Designing a nanobody against translation initiation factor IF-3

The target is translation initiation factor IF-3 from Enterobacteriaceae, represented by this sequence: MKATIQVKLRSLIRFLEEGDKAKITLRFRGREMAHQQIGMEVLNRVKDDLQELAVVESFPTKIEGRQMIMVLAPKKKQ

The starting nanobody, numbered sequentially along its chain, is: QVQLVESGGGSAQPGGSLRLSCAVSGSISDILYAGWFRQAPGKQRELVARIFARSGRINYADSVKGRFTISRDNGWNTVYLQSNSLKPEDSAVYYCNVRRINDSGNRLENYWGQGTQVTVSS

Computed backbone of the complex, before any changes:
């Protein structure tokens, strides 16, 4: 049920179309506040790209443990 | 890298039918979905029908359910819209649309055709 994204929309789409949740994890090196803004932009882009297939179940507000995690749930599982 | 060319538009009487075709060429792998949108003068472009490549799920706008049917050939080289029981409010420019996963796999690409006019007389 979970996936770590690096460049894997195909896998996320496959999970969602099969009725599974998709977990997108962004991992960061170094200690910069700019990483959080960049991470938010990436996650928002993935959310927007997949909006026909998924709803956001969990969206991060900040970096925790050097990562940001978003969870998408498939739409067709009502 | 994907080219879309619509055909089959034209004039119809109320209650008539038109079959729209969209020829898809170029890099046609990794299609997420293909579909048809339309735009009437003074209105925003709206979804008419879409078919997802992997699941086969189809979405129709409420205004066309039961009257329009989307389909495609096995290779996704042609996408069709069979438009039956046409009404004057169906008059619009109809655009073919394809979304695919790019070669790197990290973004969705969005492609549009040039549009084909459908006019249903009153």
């Amino acid at each position: 049920m979970k996936a770590t994204i690096q460049v894997k929309l195909r896998s996320l789409i496959r999970f969602l179309e099969e009725g599974d949740k998709a977990k997108i994890t962004l991992r960061f090196r170094g200690r910069e506040m700019a990483h959080q803004q960049i991470g938010m932009e990436v996650l928002n882009r993935v959310k927007d790209d997949l909006q026909e297939l998924a709803v956001v179940e969990s969206f991060p507000t900040k970096i925790e443990g050097r990562q940001m995690i978003m969870v998408l749930a498939p739409k067709k599982k009502q | 890298q994907v080219q879309l060319v619509e055909s089959g538009g034209g004039s119809a009487q109320p209650g008539g039918s038109l079959r729209l075709s969209c020829a898809v060429s170029g890099s046609i792998s990794d299609i997420l979905y293909a579909g048809w949108f339309r735009q009437a003068p003074g209105k925003q472009r709206e979804l008419v029908a879409r078919i997802f490549a992997r699941s086969g799920r189809i979405n129709y706008a409420d205004s066309v359910k039961g009257r329009f049917t989307i389909s495609r050939d096995n290779g996704w080289n042609t996408v069709y819209l069979q438009s039956n029981s046409l009404k004057p409010e169906d008059s619009a420019v109809y655009y073919c649309n394809v979304r695919r996963i790019n070669d790197s796999g990290n973004r969705l690409e969005n492609y549009w055709g040039q549009g084909t006019q459908v006019t249903v007389s009153s």

All structures and changes in binding described here are computed predictions, not laboratory measurements.

What happens if the binder's Leu32 in CDR1 goes to Gly, together with Phe52 to Val in CDR2? The mutant is predicted to bind more weakly, so the starting design remains the template, the best design so far. Leu32 rests against the target's Ile13, and Phe52 against its Glu52 and Leu53, all in helices. The mutant cannot be placed reliably on the target. Lost hydrophobic surface is a likely cause, though neither substitution can be singled out.

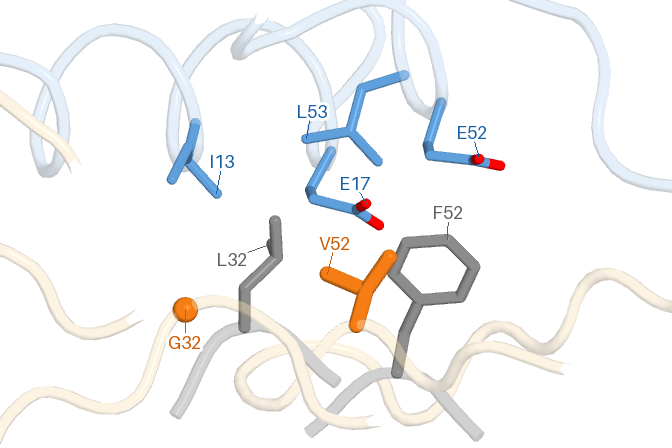
Leu32 to Gly and Phe52 to Val, with old side chains in gray, new ones in orange, and target Ile13, Glu17, Glu52 and Leu53 in blue. These views use one predicted model apiece and draw its polar contacts as dashes; the description keeps to bonds found in a majority of the models.

What does Asp103 to Ser do in CDR3? Predicted affinity is about the same, and the template stays. Both side chains only graze the target's Arg10, so the negative charge seems to contribute little from here.

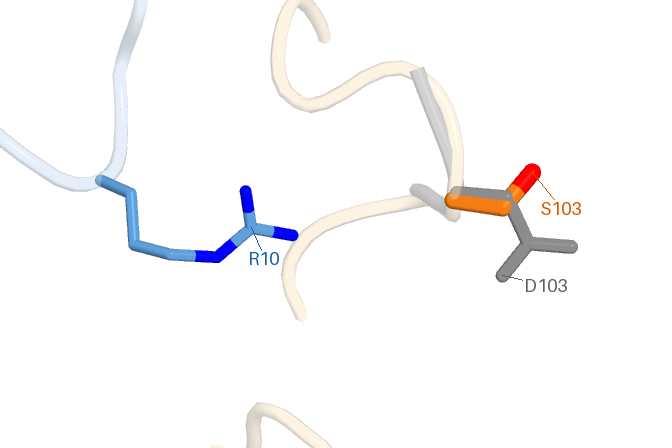
Asp103 to Ser beside target Arg10.

How does Arg54 to Lys in CDR2 fare? It is expected to bind about as well, and is not kept. Arg54 forms salt bridges with the target's Glu17 and Glu18, but also presses against the similarly charged Arg14. Lysine only brushes Arg14 and Glu17, while the binder's Asn106 gains a hydrogen bond to target Gln6. Lost attraction may be offset by reduced repulsion and that new bond.

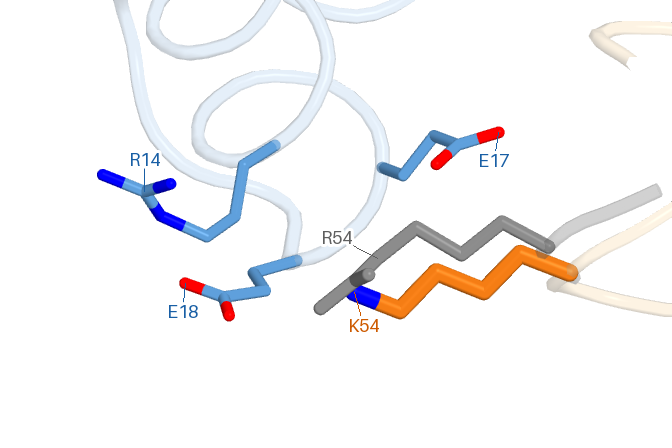
Arg54 to Lys with target Arg14, Glu17 and Glu18.

What about Asn106 to Thr in CDR3? This is predicted to improve binding, and the mutant becomes the template. Asparagine skims the target's Val7 and Leu9, whereas threonine settles against Gln6 in a target loop. Its compact, branched side chain may fit that surface more snugly.

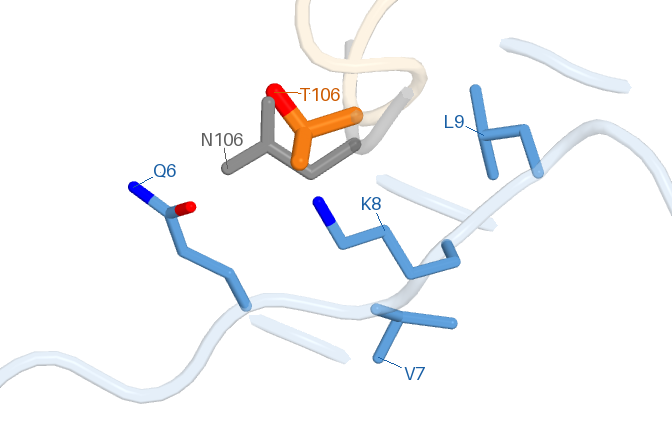
Asn106 to Thr with target Gln6, Val7, Lys8 and Leu9.

What follows from Ile58 to Thr in CDR2? Predicted binding is essentially unchanged, so Ile58 stays. Neither residue keeps a consistent contact with the target. Elsewhere, the binder's Arg50 replaces its Arg99 in a salt bridge to target Glu52, apparently an even exchange.

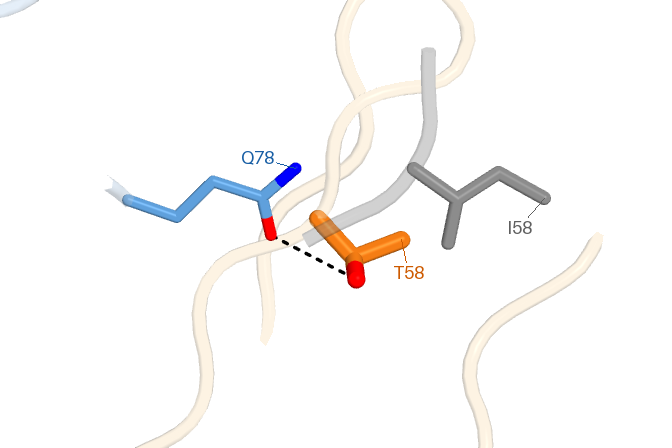
Ile58 to Thr with target Gln78.

What if CDR3 takes both Ile101 to Gln and Leu108 to Asp? The mutant is expected to be a far weaker binder and is dropped. In the template, Ile101 lies against the target's Arg10 and Ile13, and Leu108 against its Leu9 and Asp49. No dependable binding arrangement emerges for the mutant. Polar groups probably suit this patch poorly, and Asp108 could repel Asp49, but the two effects cannot be separated.

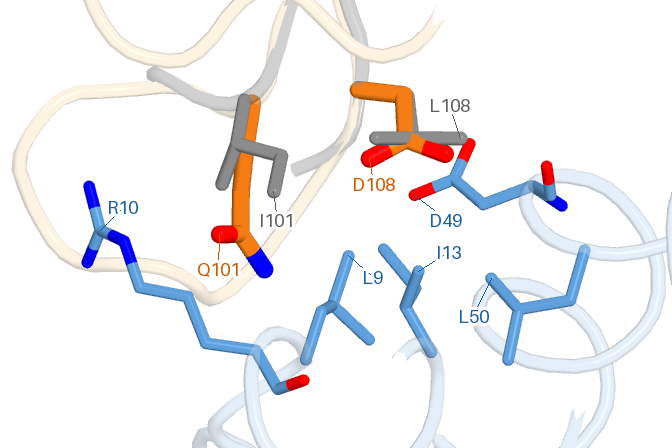
Ile101 to Gln and Leu108 to Asp, overlaid on the template's pose, with target Leu9, Arg10, Ile13, Asp49 and Leu50.

How do Ile101 to Asp and Arg107 to Glu act together in CDR3? Predicted affinity is much lower, and the template stands. Arg107 lies against the target's Arg45, despite their shared charge, and forms a salt bridge with its Asp49. The mutant's placement is uncertain. Plausibly, Glu107 turns that attraction into repulsion, while Asp101 gives up the nonpolar contact with target Ile13.

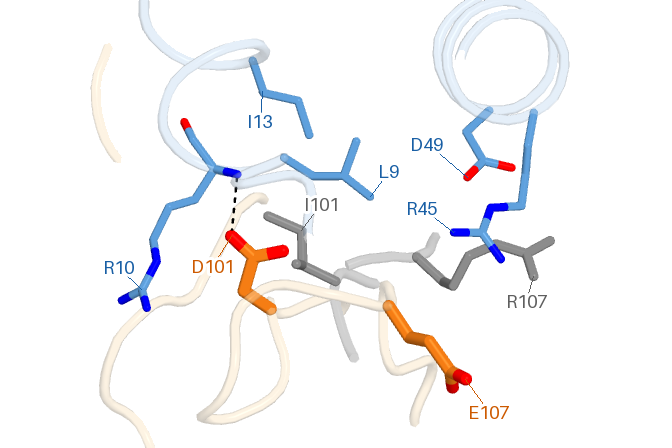
Ile101 to Asp and Arg107 to Glu with target Leu9, Arg10, Ile13, Arg45 and Asp49.

What comes of Asn102 to Asp with Thr106 to Asn, both in CDR3? The mutant is predicted to bind about equally well, and neither substitution is kept. Residue 102 retains its hydrogen bond to target Arg10, a backbone interaction that may explain the tolerance. Asn106 only skims target residues Gln6 to Leu9. Meanwhile, the binder's Gly105 gains a backbone hydrogen bond with Arg10, and its Arg107 loses the bridge to target Asp49. Such rearrangements may mask the cost of giving up threonine.

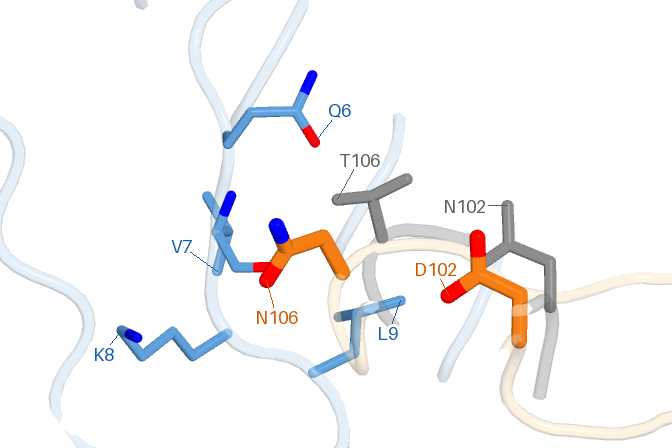
Asn102 to Asp and Thr106 to Asn with target Gln6, Val7, Lys8 and Leu9.

And Arg107 to Asn on its own? Predicted affinity hardly moves, so Arg107 remains. Asparagine loses the salt bridge to target Asp49, but replaces the like-charge encounter with target Arg45 by a hydrogen bond. These changes may roughly cancel.

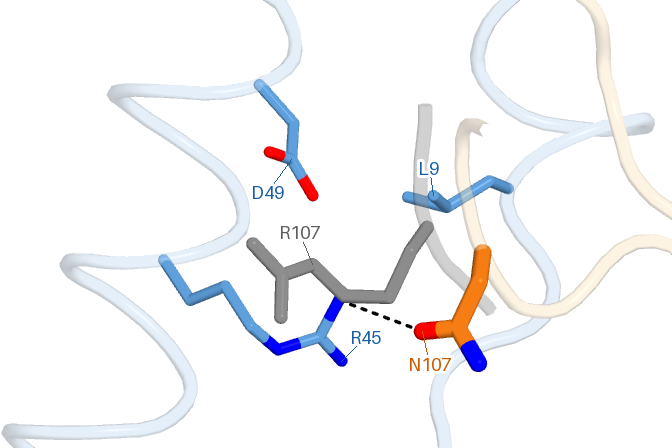
Arg107 to Asn with target Leu9, Arg45 and Asp49.

What is the effect of Ile101 to Leu with Ser104 to Asp in CDR3? This mutant is predicted to bind more tightly and becomes the template. Leu101 sits against the target's Leu9 and Arg10, where isoleucine meets Arg10 and Ile13. Asp104 preserves the backbone hydrogen bond to target Lys8 and brings a negative charge near that lysine. Either substitution could be responsible, even though the binder's Asn102 loses its bond to Arg10 and its Leu108 leaves Leu9.

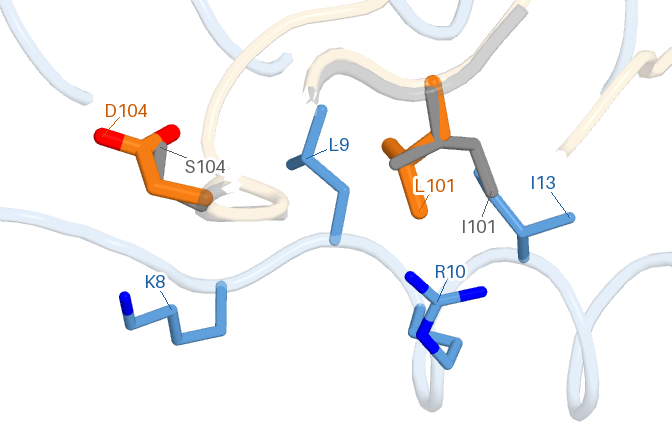
Ile101 to Leu and Ser104 to Asp with target Lys8, Leu9, Arg10 and Ile13.

What if Arg54 to Lys is paired with Arg107 to Phe? The pair is predicted to impair binding and is set aside. Lys54 leans on target Glu17 but lacks arginine's bridge to Glu18. Phe107 scarcely reaches target Leu9 and Asp49, and the bridge to Asp49 passes to the binder's Arg99. Since Lys54 is tolerated in an earlier template, suspicion falls on phenylalanine, which cannot offer the polar bonds of arginine or asparagine, though its effect is not isolated.

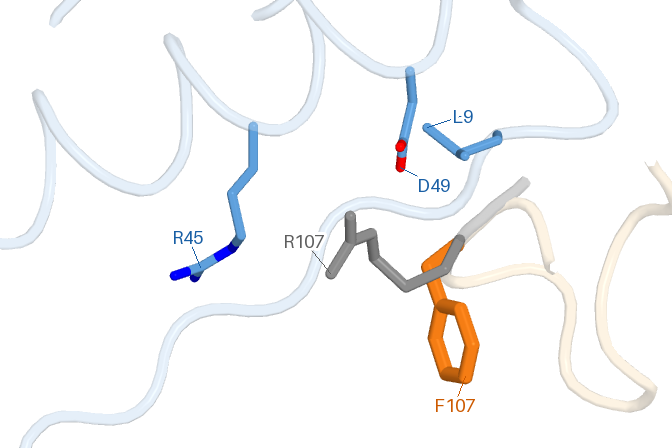
Arg107 to Phe with target Leu9, Arg45 and Asp49.

What does the charge reversal Arg54 to Glu do? Predicted affinity is lower, and the template is unchanged. Glutamate forms a salt bridge with target Arg14 in place of arginine's bridge with Glu18, but the binder shifts. Its Leu32 moves from target Leu53 to Ile13, and its Asp104 and Gly105 lose their backbone hydrogen bonds to target Lys8 and Leu9. Those losses probably outweigh the new pairing.

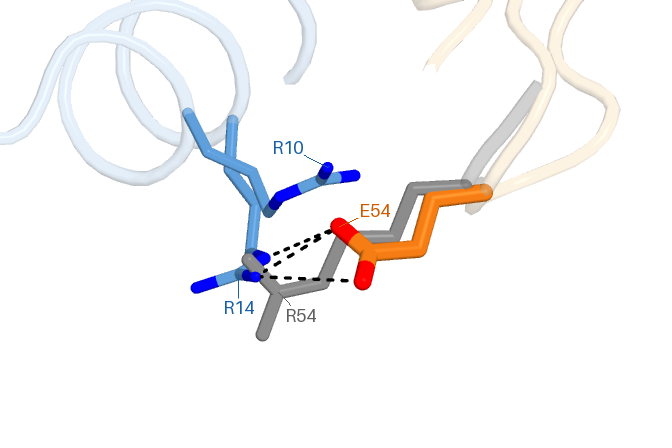
Arg54 to Glu with target Arg10 and Arg14, the old binder overlaid on the new pose.

How does Leu32 to Ala combined with Arg54 to Glu turn out? It is expected to be a far stronger binder and becomes the template. Glu54 now bridges to both Arg10 and Arg14 of the target. Ala32 gives up leucine's contact with target Leu53 and only grazes Ile13, while the binder's Tyr33 and Arg50 meet Leu53 and its Phe52 reaches Ile13. The CDR3 backbone bonds survive. Only Ala32 distinguishes this mutant from the previous one, suggesting that a smaller side chain makes room for the arrangement Glu54 favors. Its effect without Glu54 is unknown.

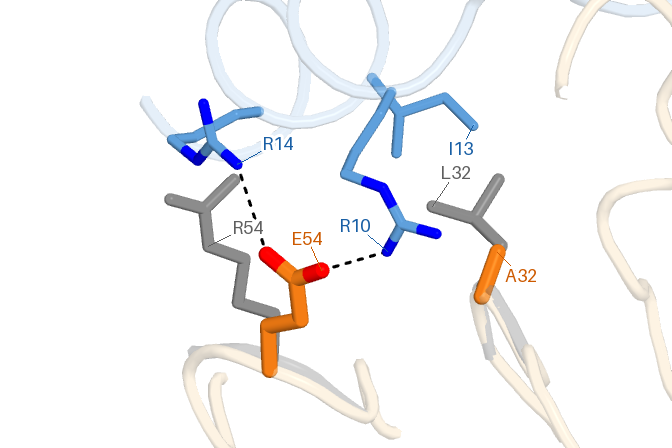
Leu32 to Ala and Arg54 to Glu with target Arg10, Ile13 and Arg14, the old binder overlaid on the new pose.

What about Arg57 to Pro in CDR2 with Leu108 to Gly in CDR3? The mutant is predicted to bind much more weakly and is discarded. Arg57 hydrogen bonds to the backbone of target Glu17. Leu108 nestles against target Ile13 and Asp49, with a backbone hydrogen bond to the latter. The mutant finds no reliable position. Proline cannot donate arginine's bond and glycine has no side chain to pack, so either could be to blame.

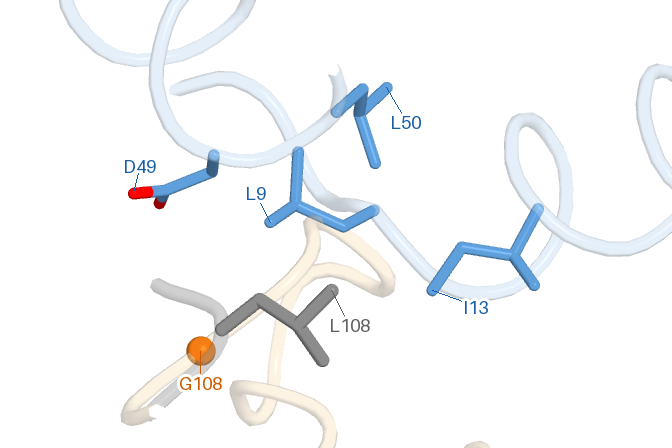
Leu108 to Gly, overlaid on the template's pose, with target Leu9, Ile13, Asp49 and Leu50.

How does Leu108 to Phe compare? Predicted affinity is far lower than the template's, so leucine stays. Phenylalanine keeps leucine's contacts and adds target Leu50, yet the binder's Tyr33 and Arg99 lose their hydrogen bond and salt bridge to target Glu52. The larger ring may wedge that part of the interface apart.

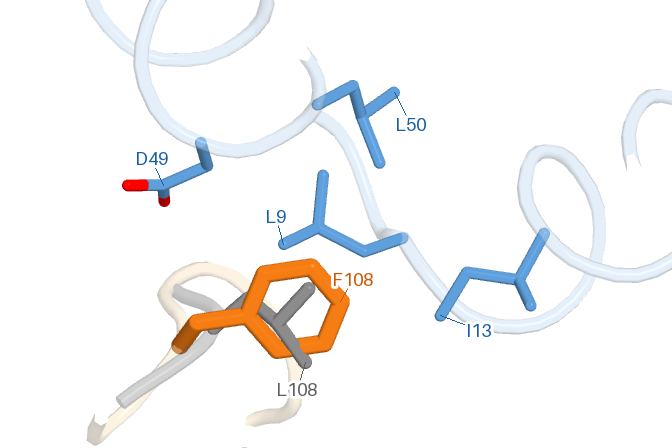
Leu108 to Phe with target Leu9, Ile13, Asp49 and Leu50.

What happens with Arg50 to Thr in CDR2? It is predicted to impair binding and is not kept. Arg50 lies against target Leu53, whereas threonine makes no lasting contact. Arginine's reach, more than its charge, seems to matter here.

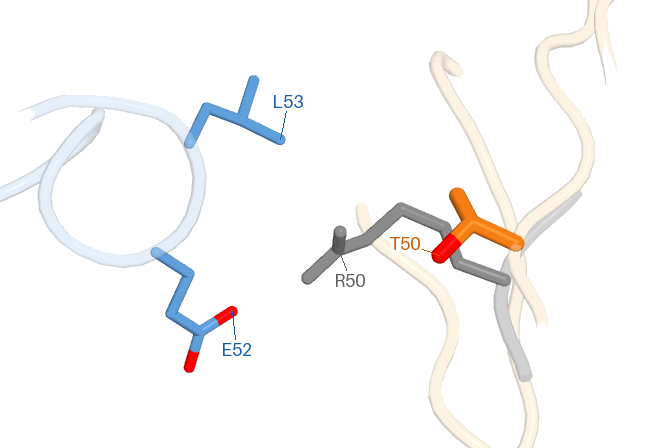
Arg50 to Thr with target Glu52 and Leu53.

The best design overall carries Leu32 to Ala, Arg54 to Glu, Ile101 to Leu, Ser104 to Asp and Asn106 to Thr. It has a confidently modelled interface and is predicted to bind far more tightly than the starting nanobody.

Its sequence is: QVQLVESGGGSAQPGGSLRLSCAVSGSISDIAYAGWFRQAPGKQRELVARIFAESGRINYADSVKGRFTISRDNGWNTVYLQSNSLKPEDSAVYYCNVRRLNDDGTRLENYWGQGTQVTVSS

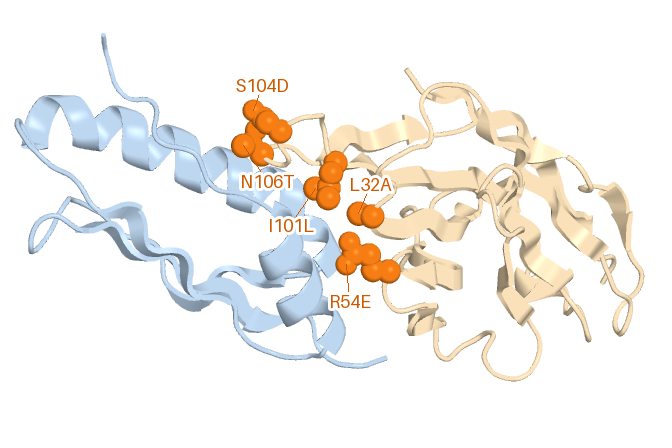
The whole final complex, with the target in pale blue, the binder in pale orange, and side chains that differ from the start as orange spheres.

What, then, does this target want from a binder? The predictions favor well-sized hydrophobic side chains over its Leu9, Ile13 and Leu53: leucines at binder positions 101 and 108, the rings of Tyr33 and Phe52, and, alongside them, the long arm of Arg50. They favor Glu54 facing the target's Arg10 and Arg14, provided binder position 32 is small, as alanine is.

Around that core, the favored design holds target Glu52 with Tyr33 and Arg99, bonds to target Lys8 and Leu9 through backbone interactions at Asp104 and Gly105, and rests Thr106 on target Gln6. Binder position 107 appears to suit arginine or asparagine, which can bond to the target's Asp49 and Arg45 respectively.

The predictions argue against phenylalanine at 108, threonine at 50, and Glu54 while Leu32 remains. Less certainly, because the evidence comes from paired substitutions, they also disfavor polar residues at 101, aspartate or glycine at 108, glutamate or phenylalanine at 107, proline at 57, and trimming 32 and 52 together.